# An antibody Fv against a Paenibacillus regulator

An aspartate sat in a loop just past the end of a helix, offering a negative charge between a leucine and an isoleucine. It marked the site studied here on a predicted transcriptional regulator from Paenibacillus, of which this sequence may be one domain.

Target: MGMTVIKTMGELIQDTRRALDITLTQLSEMSGIPKGTISKIEKGDVKRPEFETIRPLAMVLKIPLETLIDYYIETGLLINQQNTI

Starting Fv: VH: QVQLQQSGPRLVRPSQTLSLTCAISGDSVSNSVVSWSWIRQSPSRGLEWLGRTLIVGFVRNDYAVSVKSRITVNPDTSRNQFTLQLNSVTPEDTALYYCARASPRDPDSERIVFDYWGQGTLVTVSS VL: QSALTQPASVSGSPGQSITISCTGTSSDILSSDLVNWYQQHPDKAPKVLLYEVSKRPSGVSSRFSGSKSGNTASLTISGLQAEDQADYHCSSNLDIGTLVFGGGTKLTVL

This is the structural model for those sequences.
């Protein structure tokens, strides 16, 4: 059995935001992160966004810190594992 | 077609725990783009959102401040349902209880609406 | 008491326009475009009428329109019809992950 599909950091942010009924504009206003930057992160245009950029977004969305750190680390680790397969 | 079927007792004594179940067909409680809520309605309070559960890579629950100390909402993926537990009830908790799905209006929408509702359960809290 | 205040009742005659208000008790409640309106006929669950202040789902008559100014959202029903007699509820977010409904407004068509 291969590994299941794993969400990117951007997908985690977007899915959480949408499930909570929060617009990009609202997330931008509450986090202090420019709306365009959030959009690029959600779309995956920023492959490894800086933690200090993601942290305010996660705080507004109440994403557990451990989940955020695990996604950041696992995305890099899973990419390396995919390359060795 | 999504359907929400409620079950649970209709009479609860003061100080006891109110427990309701919402069984889902036509969707999954683990659907990561929707959330699952309990909402109640009474003549004195109108519609009152109580709380939600959602599964989006982790289980997240959110509760209304008015009941936060007494409420638990849990998903059950094995039975495709979600539950409400409201502890230490008083007659003020007498209401018509609904479960509901919150979903984006369209696949590309950034907004959610309560699009499917259970049949409602009138729960009376009385000695 | 709800953080969103609606009039308890409004009335109008067929063909008239009426407006139902929904006012937040905190300046933050209606600062977003998350205000929804629900219509509820007797013995039925609410049905979404408007979302994002003014957007109409398909199947909802253009006689229903919405707006927001400051802490007050408004639902306007033009060309009032007998079947518009129902309860109307506004909703918004209080905080991240929490929701609130207004107290509801009973519309009577005379």
């Amino acid at each position: 059995m291969g590994m299941t599909v794993i969400k990117t950091m951007g997908e985690l942010i977007q899915d959480t935001r949408r499930a909570l009924d929060i617009t990009l504009t609202q997330l931008s206003e509450m986090s202090g992160i420019p709306k365009g930057t959030i959009s690029k992160i959600e779309k995956g245009d920023v492959k490894r966004p800086e933690f200090e950029t993601i942290r305010p977004l996660a705080m507004v969305l109440k994403i557990p810190l451990e989940t955020l750190i695990d996604y950041y680390i696992e995305t890099g680790l899973l990419i390396n594992q995919q390359n060795t397969i | 077609q999504v359907q929400l079927q409620q079950s649970g007792p209709r009479l609860v004594r003061p100080s006891q725990t109110l427990s309701l179940t919402c069984a889902i067909s036509g969707d999954s409680v683990s659907n990561s783009v929707v959330s699952w809520s309990w909402i109640r309605q009474s003549p004195s309070r109108g519609l009152e959102w109580l709380g939600r559960t959602l599964i989006v890579g982790f289980v997240r629950n959110d509760y209304a401040v008015s009941v936060k100390s007494r409420i638990t909402v849990n998903p059950d993926t094995s039975r495709n349902q979600f539950t409400l537990q409201l502890n230490s009830v008083t007659p003020e908790d007498t209401a018509l209880y609904y479960c509901a799905r919150a979903s984006p209006r369209d696949p590309d929408s950034e907004r959610i609406v309560f699009d499917y509702w259970g049949q409602g359960t009138l729960v009376t809290v009385s000695s | 008491q709800s953080a969103l205040t609606q009039p308890a009742s409004v009335s109008g005659s067929p063909g008239q326009s009426i407006t139902i208000s929904c006012t937040g008790t905190s300046s933050d409640i209606l600062s977003s475009d998350l205000v929804n309106w629900y219509q509820q006929h007797p013995d039925k669950a609410p049905k979404v009428l408007l979302y994002e202040v003014s957007k109409r789902p398909s199947g909802v008559s253009s006689r229903f329109s919405g707006s927001k100014s400051g802490n007050t959202a408004s639902l306007t029903i033009s060309g009032l019809q007998a079947e518009d007699q129902a309860d109307y509820h506004c909703s918004s977010n209080l905080d991240i992950g929490t929701l609130v409904f207004g107290g509801g407004t009973k519309l009577t068509v005379l």

All structures and outcomes came from computation, and none was measured by experiment. Residues are numbered sequentially along each chain, not by an antibody scheme.

## The heavy-chain face

Step 1 made heavy-chain S32Y/R111Y in the starting Fv, the first working design. S32 had grazed target K7, D15 and A19, while R111 had lain against target D21 in a salt bridge. Predicted affinity decreased sharply, and the pair was dropped. No reliable pose emerged. Either the lost charge pair or the added bulk could have been responsible.

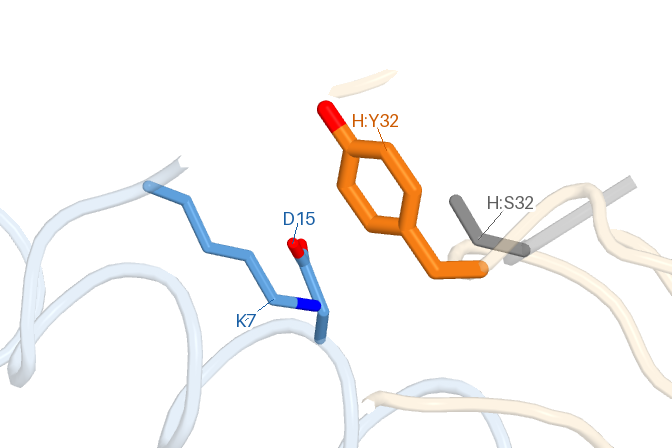
Heavy-chain S32Y near target K7 and D15, with the old side chain gray, the new one orange and target residues blue. Each close-up shows one of several predicted models, with close polar atoms joined by dashes; the text follows the consensus of the predictions, so the two can differ.

Step 2, heavy-chain F58L, replaced a ring that rested on target I63 and P64. The variant scored far below the working design and could not be placed with confidence. Leucine is also hydrophobic, so this patch probably needed the reach and flat face of an aromatic ring.

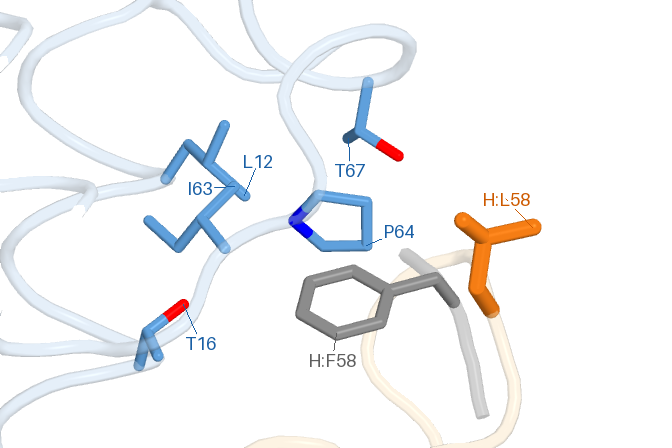
Heavy-chain F58L laid onto the earlier design's pose, with target L12, T16, I63, P64 and T67.

Step 3 was heavy-chain R60G. The arginine had leaned on target L20 and K62 and hydrogen-bonded to the backbone of L61 and K62, despite the lysine's like charge. Predicted binding was reduced, and the pose was uncertain. Removing the whole side chain may have left a gap and loosened CDR-H2.

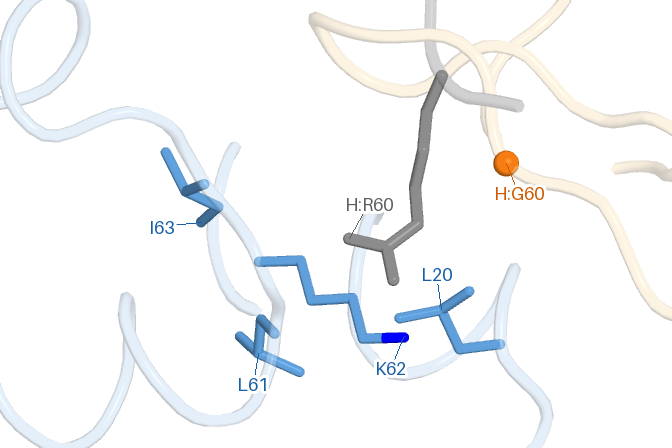
Heavy-chain R60G beside target L20, L61, K62 and I63.

In step 4, heavy-chain R111E reversed the charge of the residue paired with target D21. The modelled interaction got much weaker, with no dependable pose. Setting one carboxylate against another likely turned attraction into repulsion.

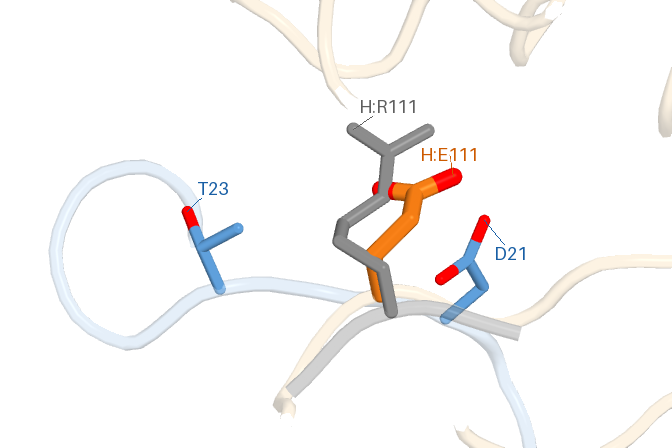
Heavy-chain R111E laid onto the earlier design's pose, with target D21 and T23.

Step 5 tried heavy-chain I112N, where isoleucine had touched target D21 and hydrogen-bonded to it through its own backbone. Predicted affinity increased, and this became the working design. Asparagine kept both contacts and added a hydrogen bond to the backbone of target R18. Heavy-chain R52 and L54 also closed onto target L20, with R52 bonding to its backbone. A small amide probably suited this polar spot better than a hydrocarbon did.

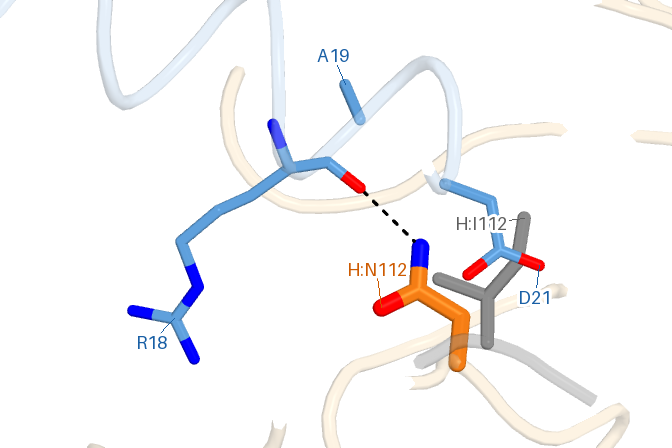
Heavy-chain I112N with target R18, A19 and D21.

Step 6, heavy-chain L54W, enlarged a residue lying against target A19 and L20. It underperformed badly in silico and gave no trustworthy pose. There was presumably too little room for an indole so close to the helix.

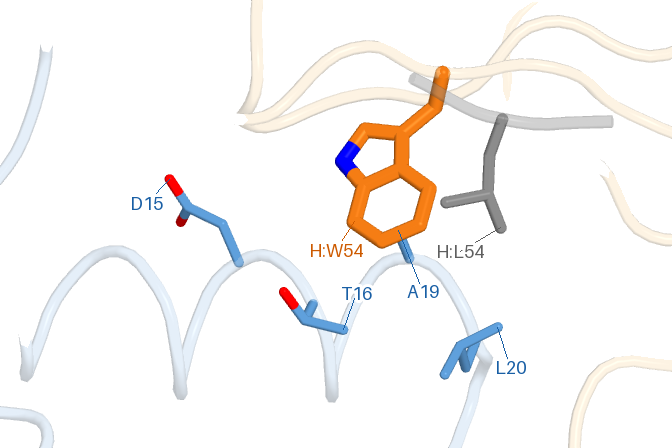
Heavy-chain L54W near target D15, T16, A19 and L20.

## The CDR-L3 side

Step 7 made light-chain I96L at a contact with target I22, M30 and V60. The variant scored above the working design and replaced it. Leucine met the same residues, so the contacts did not explain the gain, though its different branching may have altered the fit.

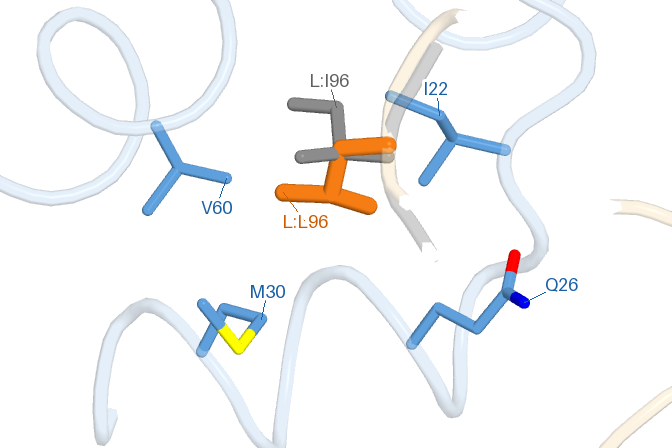
Light-chain I96L among target I22, Q26, M30 and V60.

Step 8, light-chain N93P, removed an asparagine that hydrogen-bonded to the backbone of target D21. Predicted binding was improved, and the edit was kept. Proline only brushed D21, but the heavy-chain contacts shifted. R52 moved its hydrogen bond from the backbone of target L20 to that of A19, and both R52 and L54 lifted off L20. Heavy-chain V56 met target D15, and the heavy-chain S109 backbone bonded to target R18. Proline may have helped indirectly, by stiffening CDR-L3 and changing how the Fv sat.

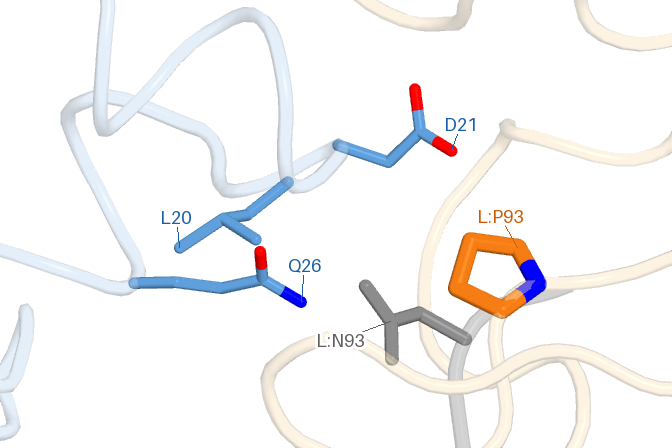
Light-chain N93P with target L20, D21 and Q26.

## CDR-H1, CDR-H2 and the target helices

In step 9, heavy-chain F58Y added a hydroxyl to the ring that by then covered target L12, I63 and P64. Predicted binding was essentially unchanged, and phenylalanine stayed. Tyrosine held the same patch and reached target T67. Heavy-chain R60 exchanged its packing and close like-charge approach to target K62 for a hydrogen bond to that residue's backbone, while heavy-chain L54 left target A19. Given the leucine result, the ring seemed to be what mattered.

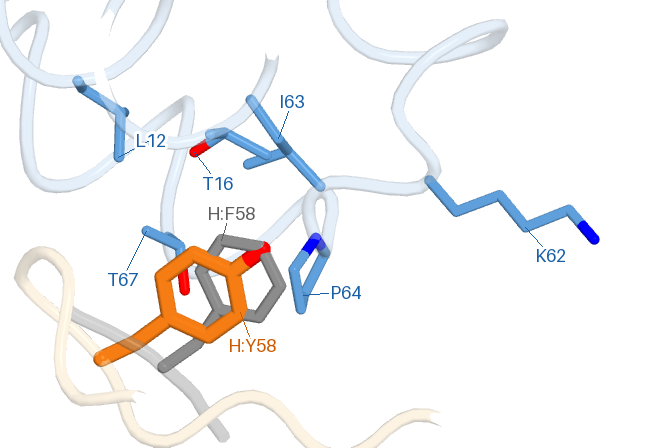
Heavy-chain F58Y with target L12, T16, K62, I63, P64 and T67.

Step 10 was heavy-chain R52K, at an arginine hydrogen-bonded to the backbone of target A19. The modelled interaction got weaker. Lysine kept both the charge and that bond, so the contacts offered no explanation. Arginine's flat guanidinium group may have fitted the helix end better.

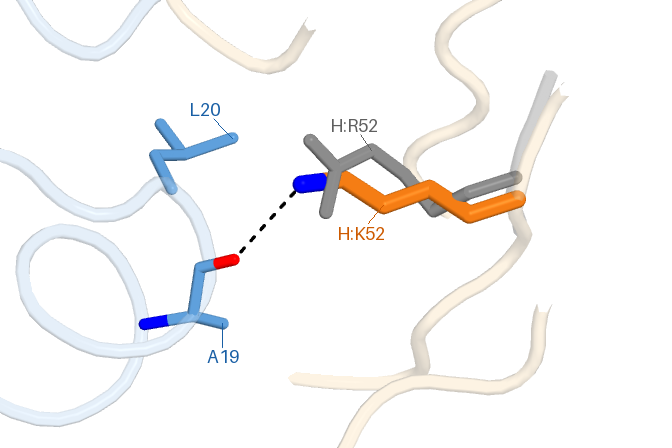
Heavy-chain R52K beside target A19 and L20.

Step 11, heavy-chain S32T, changed a serine that had come to hydrogen-bond with target K7 and D15. The variant scored about level with the working design and was set aside. Threonine kept the bond to K7 and pressed against it but lost the bond to D15, apparently an even trade.

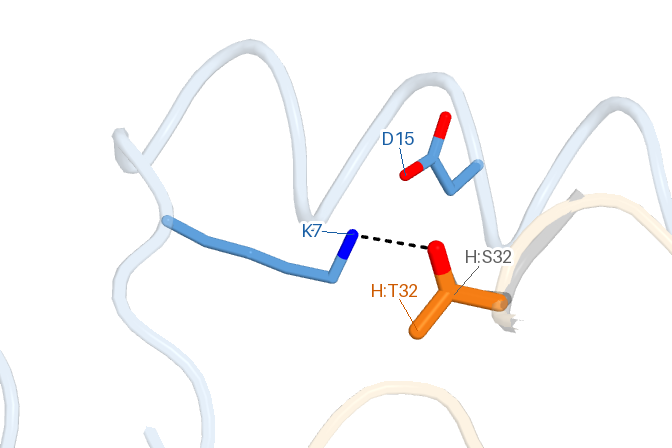
Heavy-chain S32T with target K7 and D15.

Step 12 combined heavy-chain V33K/light-chain L96I. The valine had only skimmed target D15, and the leucine had rested on target I22 and M30. The pair outperformed the working design in silico, and both edits were carried forward. Lysine lay along D15 and formed a salt bridge with it, while isoleucine retained only M30. Heavy-chain R60 also no longer sat close to the charge of target K62. The salt bridge was a plausible source of the gain, but neither edit was tested alone in this design.

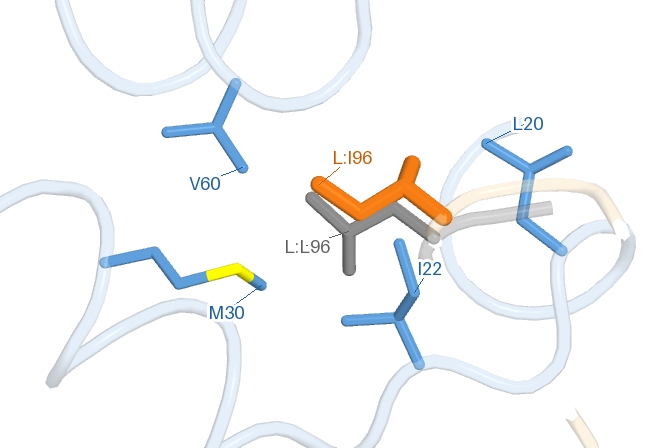
Light-chain L96I among target L20, I22, M30 and V60.

Step 13 made heavy-chain R60N/D106Y. R60 had touched target L20 and bonded to the L61 backbone, while D106 had grazed target R18. Predicted affinity decreased. Asparagine scarcely reached target T16, L61 and K62, tyrosine found no lasting partner, and heavy-chain P107 lost its backbone bond to R18. Target K62 gained a salt bridge with heavy-chain D62, plus packing and a backbone hydrogen bond from light-chain I96, but these apparently did not compensate. The loss could not be assigned to either edit.

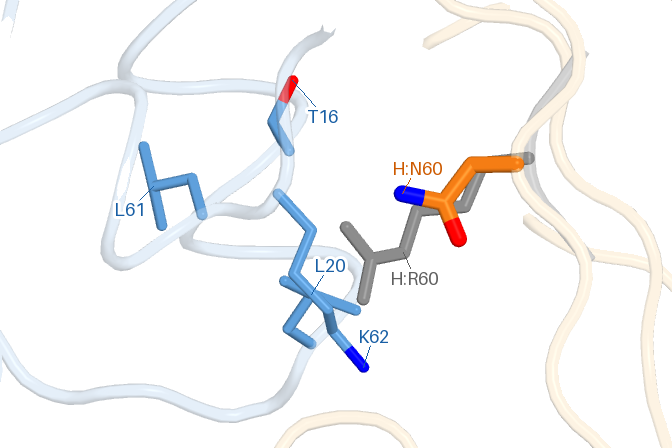
Heavy-chain R60N near target T16, L20, L61 and K62.

Step 14, heavy-chain R60Y, replaced the same arginine at target L20 and L61 with no accompanying edit. It scored below the working design. Yet tyrosine kept the bond to the L61 backbone and spread over target T16, L20, L61 and K62, and heavy-chain N112 gained a bond to the target A19 backbone. These contacts did not account for the decline. Arginine's charge or flexible reach may have mattered, since glycine, asparagine and tyrosine all lack them.

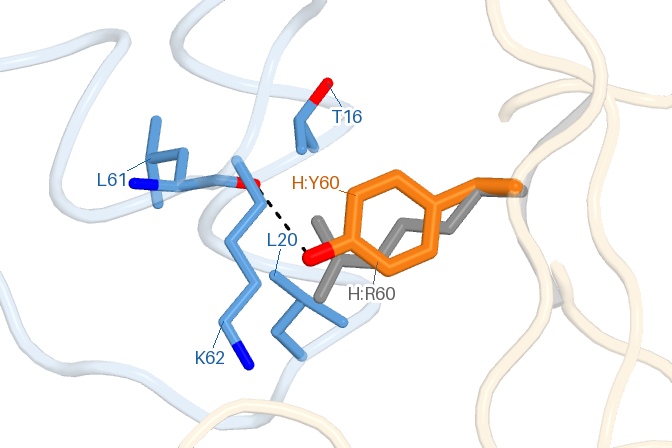
Heavy-chain R60Y near target T16, L20, L61 and K62.

## CDR-H3 and the edges of the site

Step 15 was heavy-chain P107E, at a proline whose backbone hydrogen-bonded to target R18. Predicted affinity held about steady, so proline remained. Glutamate kept that bond and the heavy-chain D106 backbone added another, but no salt bridge formed. A main-chain contact probably depended little on the side chain.

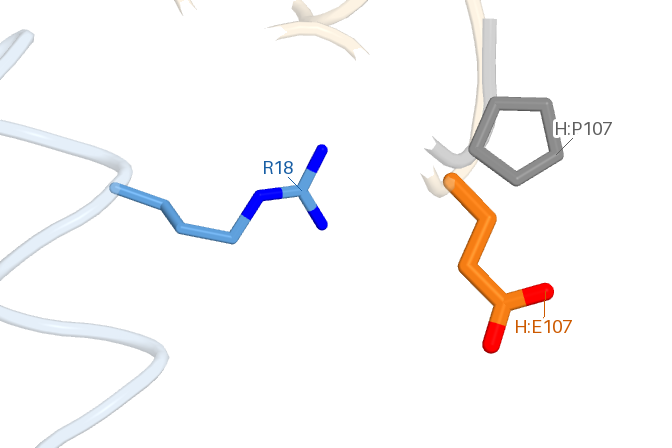
Heavy-chain P107E beside target R18.

Step 16 repeated heavy-chain F58Y in the newer working design, where phenylalanine still covered target L12, I63 and P64. The modelled interaction was again about as strong, and the edit was not kept. Tyrosine added target T67 as before. The heavy-chain G57 backbone bonded to target Y71, heavy-chain R60 bonded to the target K62 backbone, and light-chain I96 touched K62. Either ring appeared sufficient for this patch.

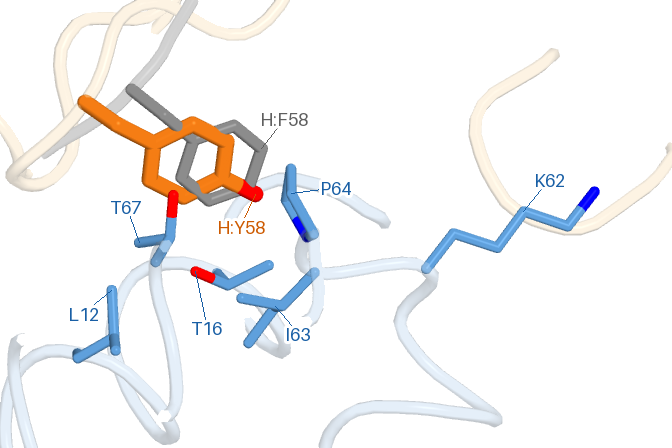
Heavy-chain F58Y among target L12, T16, K62, I63, P64 and T67.

Step 17, heavy-chain R105P, altered a CDR-H3 residue with no persistent target contact. The variant performed much like the working design in silico and was not adopted. Proline also stayed clear of the target, though heavy-chain N112 gained a bond to the target A19 backbone. This side chain likely contributed little to the interface.

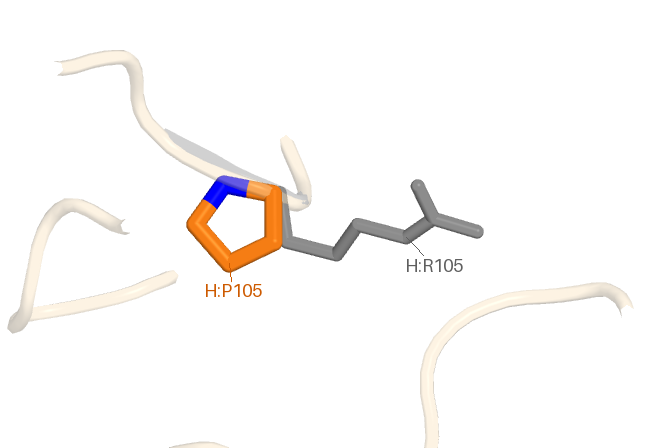
Heavy-chain R105P, with no target residue close enough to be drawn.

Step 18 made light-chain S32Y, where serine had lightly touched target Q26. Predicted binding was about the same, and serine was retained. Tyrosine lay against Q26 and hydrogen-bonded to target E29. Such polar contacts at the rim may have done little more than replace those with water.

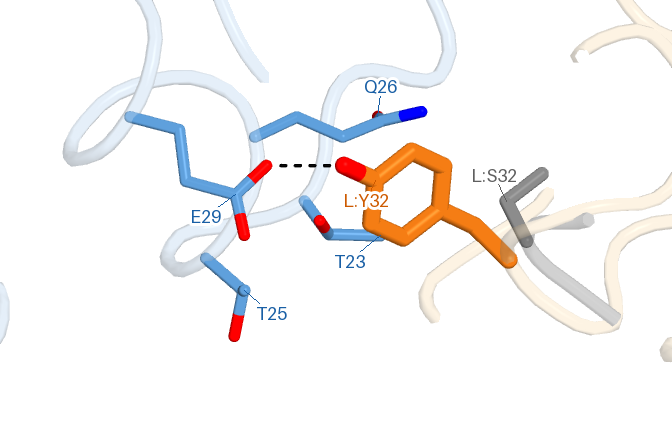
Light-chain S32Y with target T23, T25, Q26 and E29.

## The whole interface

The best design came from step 12. It carried heavy-chain V33K/I112N and light-chain N93P, with light-chain position 96 back at isoleucine. It scored far above the start, and its interface was predicted with confidence.

Final Fv: VH: QVQLQQSGPRLVRPSQTLSLTCAISGDSVSNSKVSWSWIRQSPSRGLEWLGRTLIVGFVRNDYAVSVKSRITVNPDTSRNQFTLQLNSVTPEDTALYYCARASPRDPDSERNVFDYWGQGTLVTVSS VL: QSALTQPASVSGSPGQSITISCTGTSSDILSSDLVNWYQQHPDKAPKVLLYEVSKRPSGVSSRFSGSKSGNTASLTISGLQAEDQADYHCSSPLDIGTLVFGGGTKLTVL

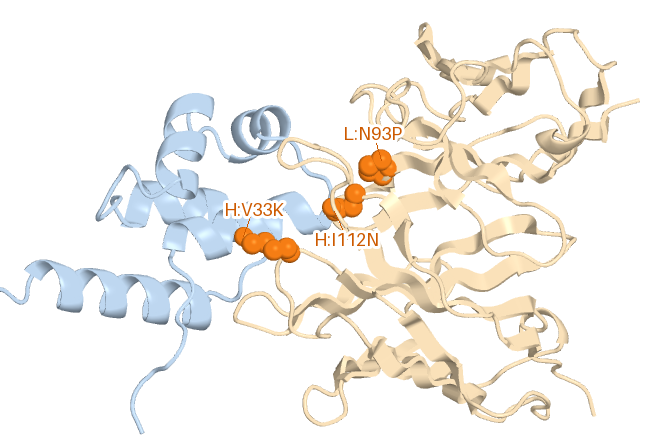
The final complex, with the target pale blue, the binder pale orange and side chains that differ from the start as orange spheres.

The predictions favored polar partners around target D21: arginine at heavy-chain 111 for the salt bridge, and asparagine at heavy-chain 112 to hydrogen-bond with D21 and the R18 backbone. Near target D15, the favored design paired a small hydroxyl residue at heavy-chain 32 with lysine at 33, although the lysine was never isolated. Arginines were preferred at heavy-chain 52 and 60, facing the backbone of target A19 and L61.

For the hydrophobic contacts, the models favored an aromatic ring at heavy-chain 58 over target L12, I63 and P64, leucine at heavy-chain 54 against target A19, and leucine or isoleucine at light-chain 96 by target M30. Proline was preferred at light-chain 93 despite making little contact.

The predictions argued against an acid facing target D21, tryptophan at heavy-chain 54, losing the ring at heavy-chain 58, and replacing heavy-chain R52 or R60. Extra contacts at the edges brought no clear predicted gain.